Substitutions in a minibinder against 4-hydroxy-4-methyl-2-oxoglutarate aldolase

The starting design is an 86-residue minibinder that lays two helices across a site of helices and loops on its target, 4-hydroxy-4-methyl-2-oxoglutarate aldolase. All structures and binding outcomes here are computed, not measured.

Target sequence: MTVSTADLWDERGPELESIALNFGDFGAKDSFSGPARTVRCYQDNALAKSTLSQPSDGAVLIIDGGGSIATALMGDMIAELAVSNGWAGVVINGAVRDRVALSSMGLGIKALASNPRKSAKTGEGELDVTLEIGGATIRPGAMVFADPDGVVVEK

Starting design: SRREELKRLEKTLKGFVESDEETFNESVPKMSKKQIKTLLELNKIIFEFFQKNLKKYEDLGVSEEAKENLKKYKEILEGMEEKIKQ

In silico complex, binder last:
């Protein structure tokens, strides 16, 4: 049984931070959890693409796209890699595309919006860094919990 | 089924080859050698994923198109290596 993020907050709030962003659920799973991996990028998804192509050990990838919804950071092809590699989910401060295909995948997907425009692929950005998004600090390795109410992370 | 998994893997490889060929032709010429080295390292990880995973289905018979797409992906990586050497 999974514990709701609201119940987690009531029980463990001093140990948690919530990501104050208006996420939607784009994958087939609206509840998921796992240790954080992190990517910071801006309208460029090469780092996220290569990271999701690696075995995950059930991790959640947090992608800080700077809040830009002008280009998609993940579509159906990259999501197929994430499922194949056992990722529990992806939390995106940014946009996705191919939302009909994504909705049937066995993956948790939090994102701000969908946009059909693809991102650049130069590799600019940072992998496995501490992120500051939505008023929360997300350290690599910190546990992430997501459900329909939102996303919380361990301090 | 294993056959359905192989078909999805082959389709995904084709899409990545097409996308990364476009990146090589349109974006890489505008990139610095440092940027190309970074992208090359990332794309090697993706190539290794497909190489390893297609090998898992070798007994089912990987399509000739998928074998050609692996070869094309390797050629893209080699092209990036040559850009770094120039």
């Amino acid at each position: 049984m999974t514990v709701s993020t609201a119940d987690l907050w009531d029980e463990r709030g001093p140990e948690l931070e919530s990501i104050a962003l208006n996420f939607g659920d784009f994958g087939a799973k609206d509840s998921f959890s796992g240790p954080a991996r992190t990517v910071r990028c801006y309208q460029d998804n090469a780092l996220a693409k290569s990271t999701l192509s690696q075995p995950s050990d059930g991790a959640v990838l947090i992608i800080d796209g700077g809040g830009s919804i002008a280009t998609a950071l993940m579509g159906d092809m990259i999501a197929e890699l994430a499922v194949s590699n056992g990722w529990a989910g992806v939390v995106i401060n940014g946009a996705v595309r191919d939302r009909v295909a994504l909705s049937s995948m066995g993956l948790g997907i939090k994102a701000l919006a969908s946009n059909p425009r693809k991102s650049a692929k130069t590799g600019e950005g940072e992998l496995d860094v501490t992120l500051e998004i939505g008023g929360a600090t997300i350290r690599p390795g910190a546990m992430v919990f997501a459900d329909p109410d939102g996303v919380v992370v361990e301090k | 089924s294993r056959r359905e998994e192989l078909k999805r893997l082959e389709k995904t490889l084709k899409g990545f080859v097409e996308s990364d060929e476009e990146t090589f032709n349109e974006s890489v010429p505008k990139m610095s050698k440092k940027q190309i080295k970074t992208l090359l390292e990332l794309n090697k990880i993706i190539f290794e994923f497909f190489q390893k995973n297609l090998k898992k289905y070798e007994d089912l018979g990987v399509s000739e198109e998928a074998k050609e797409n692996l070869k094309k992906y390797k050629e893209i990586l080699e092209g990036m290596e040559e850009k770094i050497k120039q």

On binder helix 1, R8 rests against target E80, and F16 sits among target K49, M77, I78 and L81. Binder D20 and E22 form salt bridges with target K49 and K118, respectively, and M31, in a binder loop, meets target T122. On helix 2, Q35 hydrogen-bonds to target E124, T38 lies against target G123, and L42 covers target A46, L47 and S50. Farther along, I45 touches target Q54, I46 meets target K49 and S50, and F49 spreads over target S53, L81, S84 and N85.

1. D20->Q replaces the helix 1 aspartate that pairs with target K49. Predicted binding to the target after this substitution: sharply reduced. The mutant has no reliable placement, so its contacts cannot be read. Glutamine is longer and uncharged, which suggests that the salt bridge matters. The starting design remains the running best.

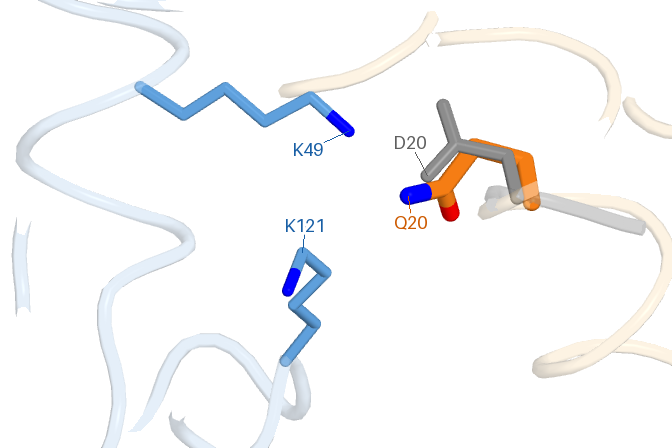
D20->Q overlaid on the earlier pose near target K49 and K121, with the old side chain gray, the new one orange and target residues blue. Each close-up shows one of several predicted models, with close polar atoms joined by dashes; some don't hold up in repeat predictions, and the text doesn't count them.

2. F49->L changes the helix 2 ring that covers target S53, L81, S84 and N85. In the model, this variant looks like a far worse binder than the running best. Leucine reaches only target S53 and Q54, and binder F16 loses target I78. Leaving the patch around target L81 without replacement contacts may be the cost. F49 stays.

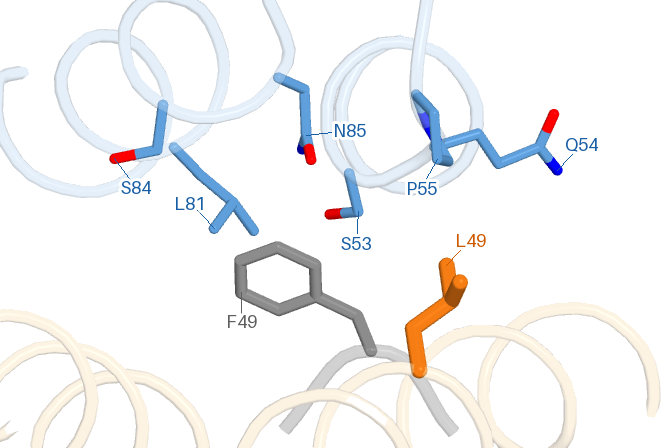
F49->L with target S53, Q54, L81, S84 and N85.

3. T12->L alters a helix 1 threonine that only grazes target M77, E80 and L81. Note: the substitution is expected to strengthen the complex. Leucine settles against all three, probably because its longer, nonpolar side chain reaches the methionine and leucine surfaces more fully. This mutant becomes the running best.

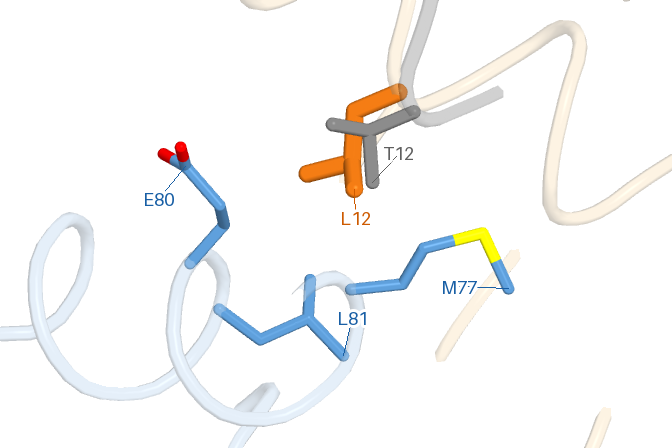
T12->L with target M77, E80 and L81.

4. I46->W replaces the helix 2 isoleucine lying against target K49 and S50. The binder with this substitution is predicted to underperform the running best by a wide margin. No dependable bound arrangement emerges. The indole may simply be too large for the space between the helices, and I46 is kept.

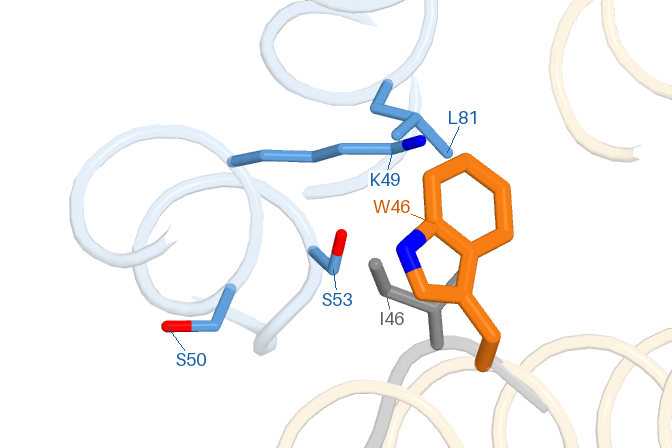
I46->W with target K49, S50, S53 and L81.

5. S19->Y changes a helix 1 serine in faint contact with target M77 and K121. Computed binding after the substitution: greatly reduced. Tyrosine leans on target M77 and hydrogen-bonds to target R97. These added contacts do not explain the loss, and the mutant is set aside.

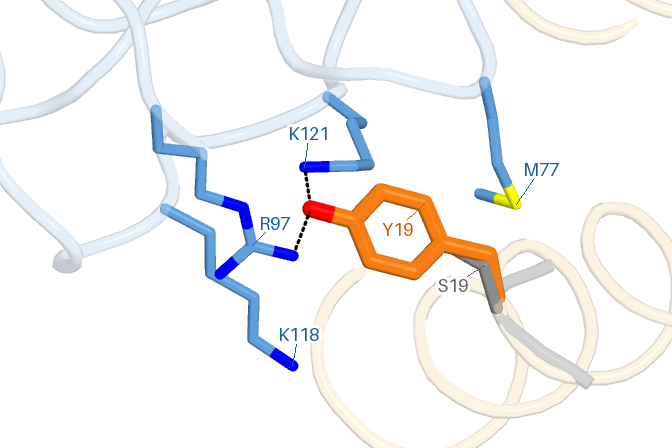
S19->Y with target M77, R97, K118 and K121.

6. E22->Q replaces the helix 1 glutamate that pairs with target K118. As modelled, the variant looks like neither a better nor a worse binder than the running best. Glutamine only brushes K118, and binder L39 loses its contact with target K121. This salt bridge apparently contributes little. The running best keeps E22.

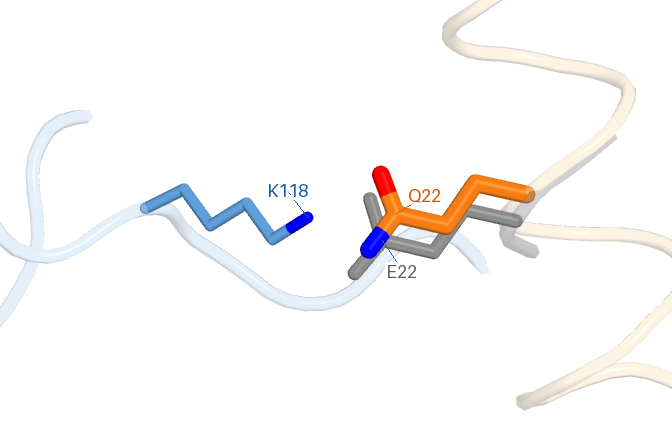
E22->Q with target K118.

7. G15->S/L42->H changes a helix 1 glycine that skims target M77 and the helix 2 leucine over target A46, L47 and S50. Note: the pair is expected to weaken the complex severely. Serine now rests on M77, while histidine keeps the leucine's partners and adds a hydrogen bond to S50. Elsewhere, binder F16 loses target I78 and binder I46 loses target S50. A polar ring may fit this largely nonpolar patch poorly, though either substitution could be responsible. Neither is kept.

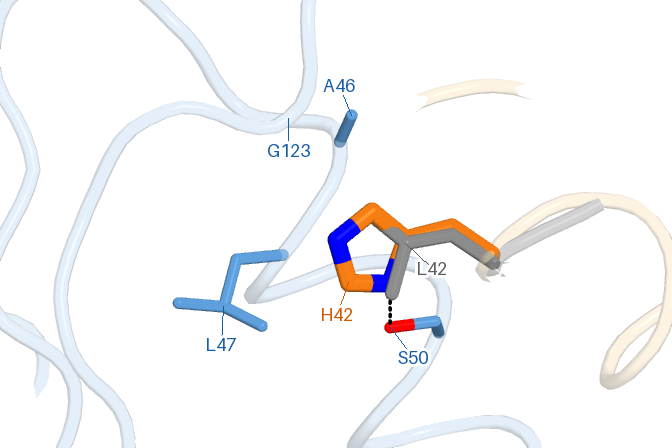
L42->H with target A46, L47, S50 and G123.

8. S19->E returns to the serine at the edge of target M77 and K121. The binder with glutamate here is predicted to outbind the running best. E19 forms salt bridges with target K49 and K121 and lies along M77 and K121. The likely benefit is a carboxylate that complements the lysines, on a stem long enough to meet the methionine. E19 joins L12 in the running best.

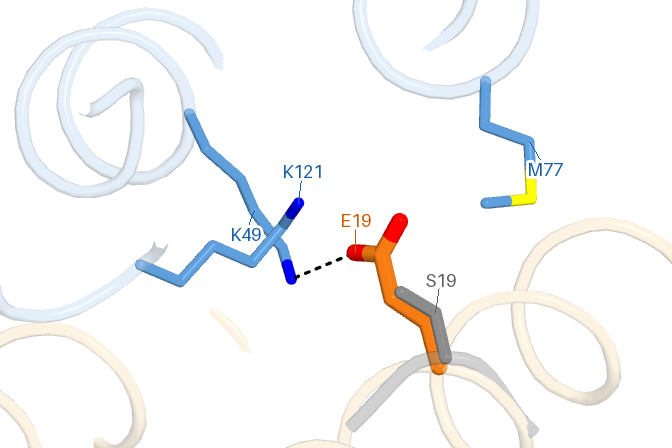
S19->E with target K49, M77 and K121.

9. I46->Y again replaces the isoleucine beside target K49 and S50. Predicted binding after the substitution: much reduced. The mutant cannot be placed on the target with confidence. Together with the tryptophan result, this suggests that large aromatic rings do not fit here. The running best is unchanged.

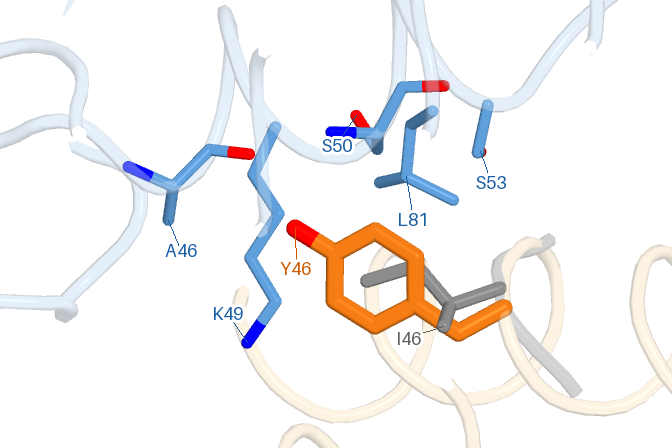
I46->Y overlaid on the earlier pose, with target A46, K49, S50, S53 and L81.

10. F16->G changes the helix 1 ring seated among target K49, M77, I78 and L81. The modelled variant looks like a much worse binder than the running best, and its position on the target is uncertain. Glycine offers no side chain for packing and tends to loosen helices, and either effect could account for the loss. It is not carried forward.

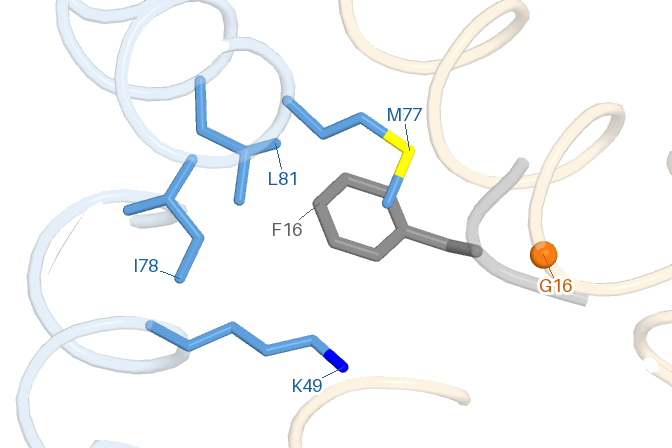
F16->G overlaid on the earlier pose, with target K49, M77, I78 and L81.

11. L39->H/L42->G replaces two helix 2 leucines, the first lightly touching target A46, K121 and T122, the second covering target A46, L47 and S50. Note: the pair is expected to weaken the complex greatly. Histidine rests on K121, and glycine scarcely reaches S50. Binder Q35 and I45 gain target T122 and S53, respectively, while binder F16, I46 and F49 lose target I78, S50 and S53. A gap at binder position 42 plausibly shifts the interface, but the two effects cannot be separated. Both leucines stay.

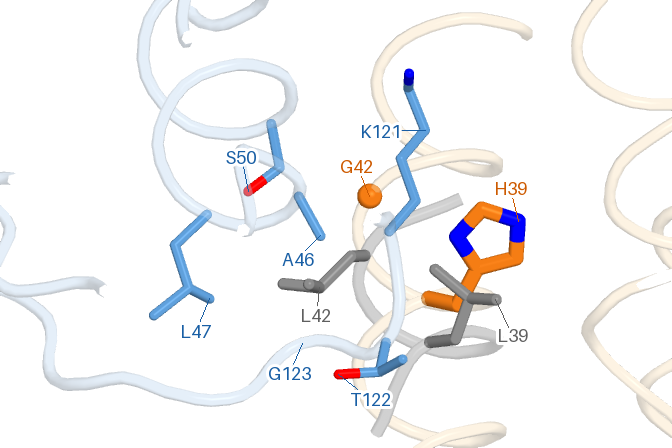
L39->H/L42->G with target A46, L47, S50, K121 and T122.

12. L12->F/E19->I changes the leucine against target M77, E80 and L81 and the glutamate bridging target K49 and K121. This binder is predicted to fall far short of the running best. Phenylalanine keeps M77 and E80 but misses L81, and isoleucine touches M77 and K121 without salt bridges. Binder F49 also loses target S53 and N85. Lost charge pairing, an oversized ring or both may be at fault. Neither substitution is kept.

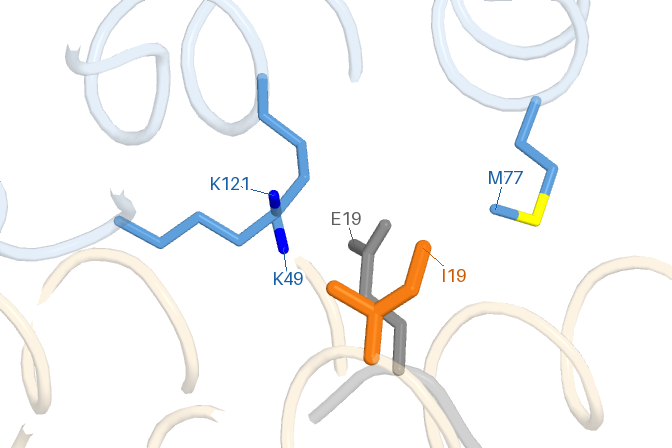
E19->I with target K49, M77 and K121.

13. F16->I/I46->T changes the ring among target K49, M77, I78 and L81 and the isoleucine against target K49 and S50. Predicted binding after the pair: improved. I16 retains K49 and M77, while T46 touches and hydrogen-bonds to target S53. Binder E19 gives up its salt bridge to target K49 and its packing against K121, and binder F49 loses target S53. Smaller side chains and the new hydrogen bond may seat the helices better, but neither substitution can be credited alone. Both enter the running best.

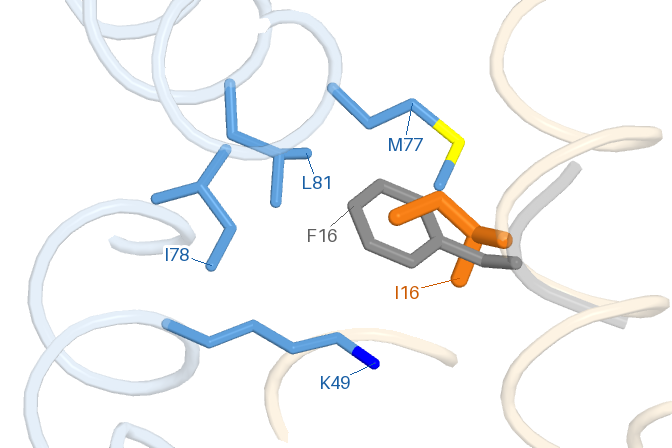
F16->I with target K49, M77, I78 and L81.

14. L12->F/F50->L replaces the leucine on target M77, E80 and L81 and a helix 2 phenylalanine that just reaches target L81. In the model, the variant looks like a far poorer binder than the running best. F12 keeps all three partners, and binder L50 makes no lasting target contact. Binder R8 loses its packing against target E80, while binder Q35 gains a hydrogen bond to target E124. Both mutants carrying F12 fare badly, hinting at crowding, but neither tests it alone. The pair is dropped.

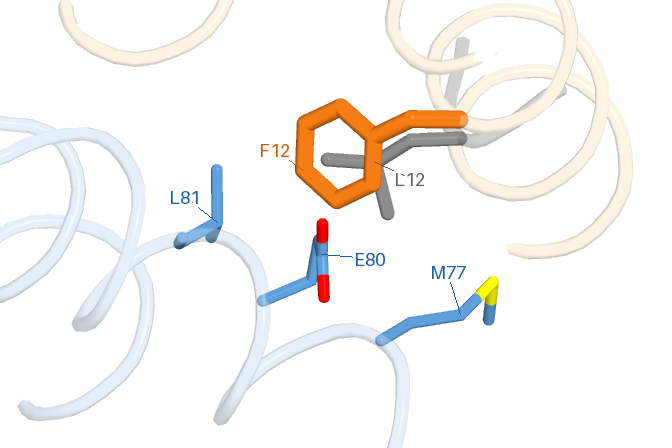
L12->F with target M77, E80 and L81.

15. F49->S replaces the ring that now lies on target L81, S84 and N85. Note: the substitution is expected to leave the strength of the complex about unchanged. Serine touches target S53 and hydrogen-bonds to its backbone. Binder F50 settles onto target L81, binder N53 hydrogen-bonds to target N85, and binder E19 regains its bridge to target K49. Binder R8 and L39 lose packing against target E80 and K121, respectively. The gains may offset the missing ring, unlike with leucine, which is tested in an earlier background. F49 stays.

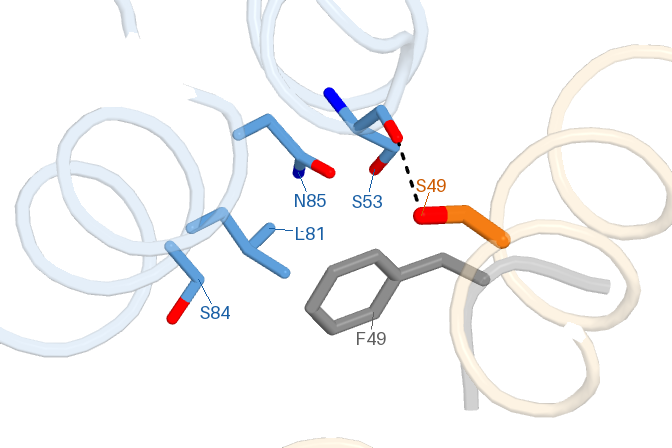
F49->S with target S53, L81, S84 and N85.

The best design overall is mutant 13, which carries T12->L/F16->I/S19->E/I46->T and is predicted to bind far better than the start, with a confidently modelled interface.

Final design: SRREELKRLEKLLKGIVEEDEETFNESVPKMSKKQIKTLLELNKITFEFFQKNLKKYEDLGVSEEAKENLKKYKEILEGMEEKIKQ

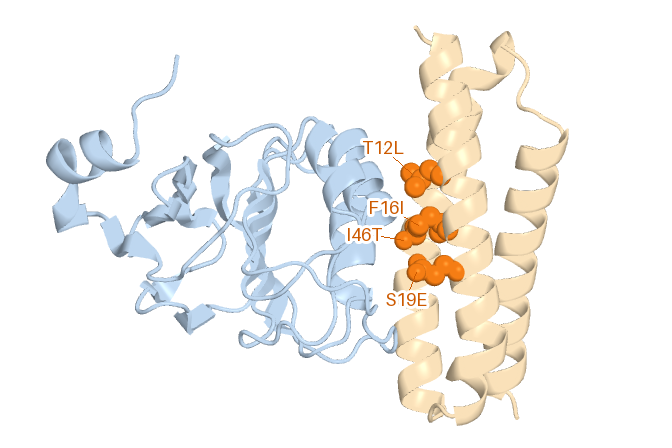
The whole final complex, with the target pale blue, the binder pale orange and side chains that differ from the start as orange spheres.

On helix 1, the predictions favor medium-sized nonpolar side chains around target M77: leucine at binder position 12, also reaching target E80 and L81, and isoleucine at 16, tested only together with threonine at 46. They favor acidic residues at binder positions 19 and 20, facing target K121 and K49. The charge at position 22 appears dispensable.

On helix 2, they favor keeping leucine at 42 over target A46, L47 and S50, and a compact residue at 46, where threonine hydrogen-bonds to target S53. Phenylalanine at 49 covers target L81, S84 and N85, although serine does about as well in the final background, where neighbors take up some of those contacts.

The predictions argue against glutamine at binder position 20, glycine at 16, tyrosine at 19, large aromatics at 46 and, in the starting background, leucine at 49. Phenylalanine at 12, isoleucine at 19 and histidine or glycine at 42 also look unfavorable, but that evidence comes only from paired substitutions.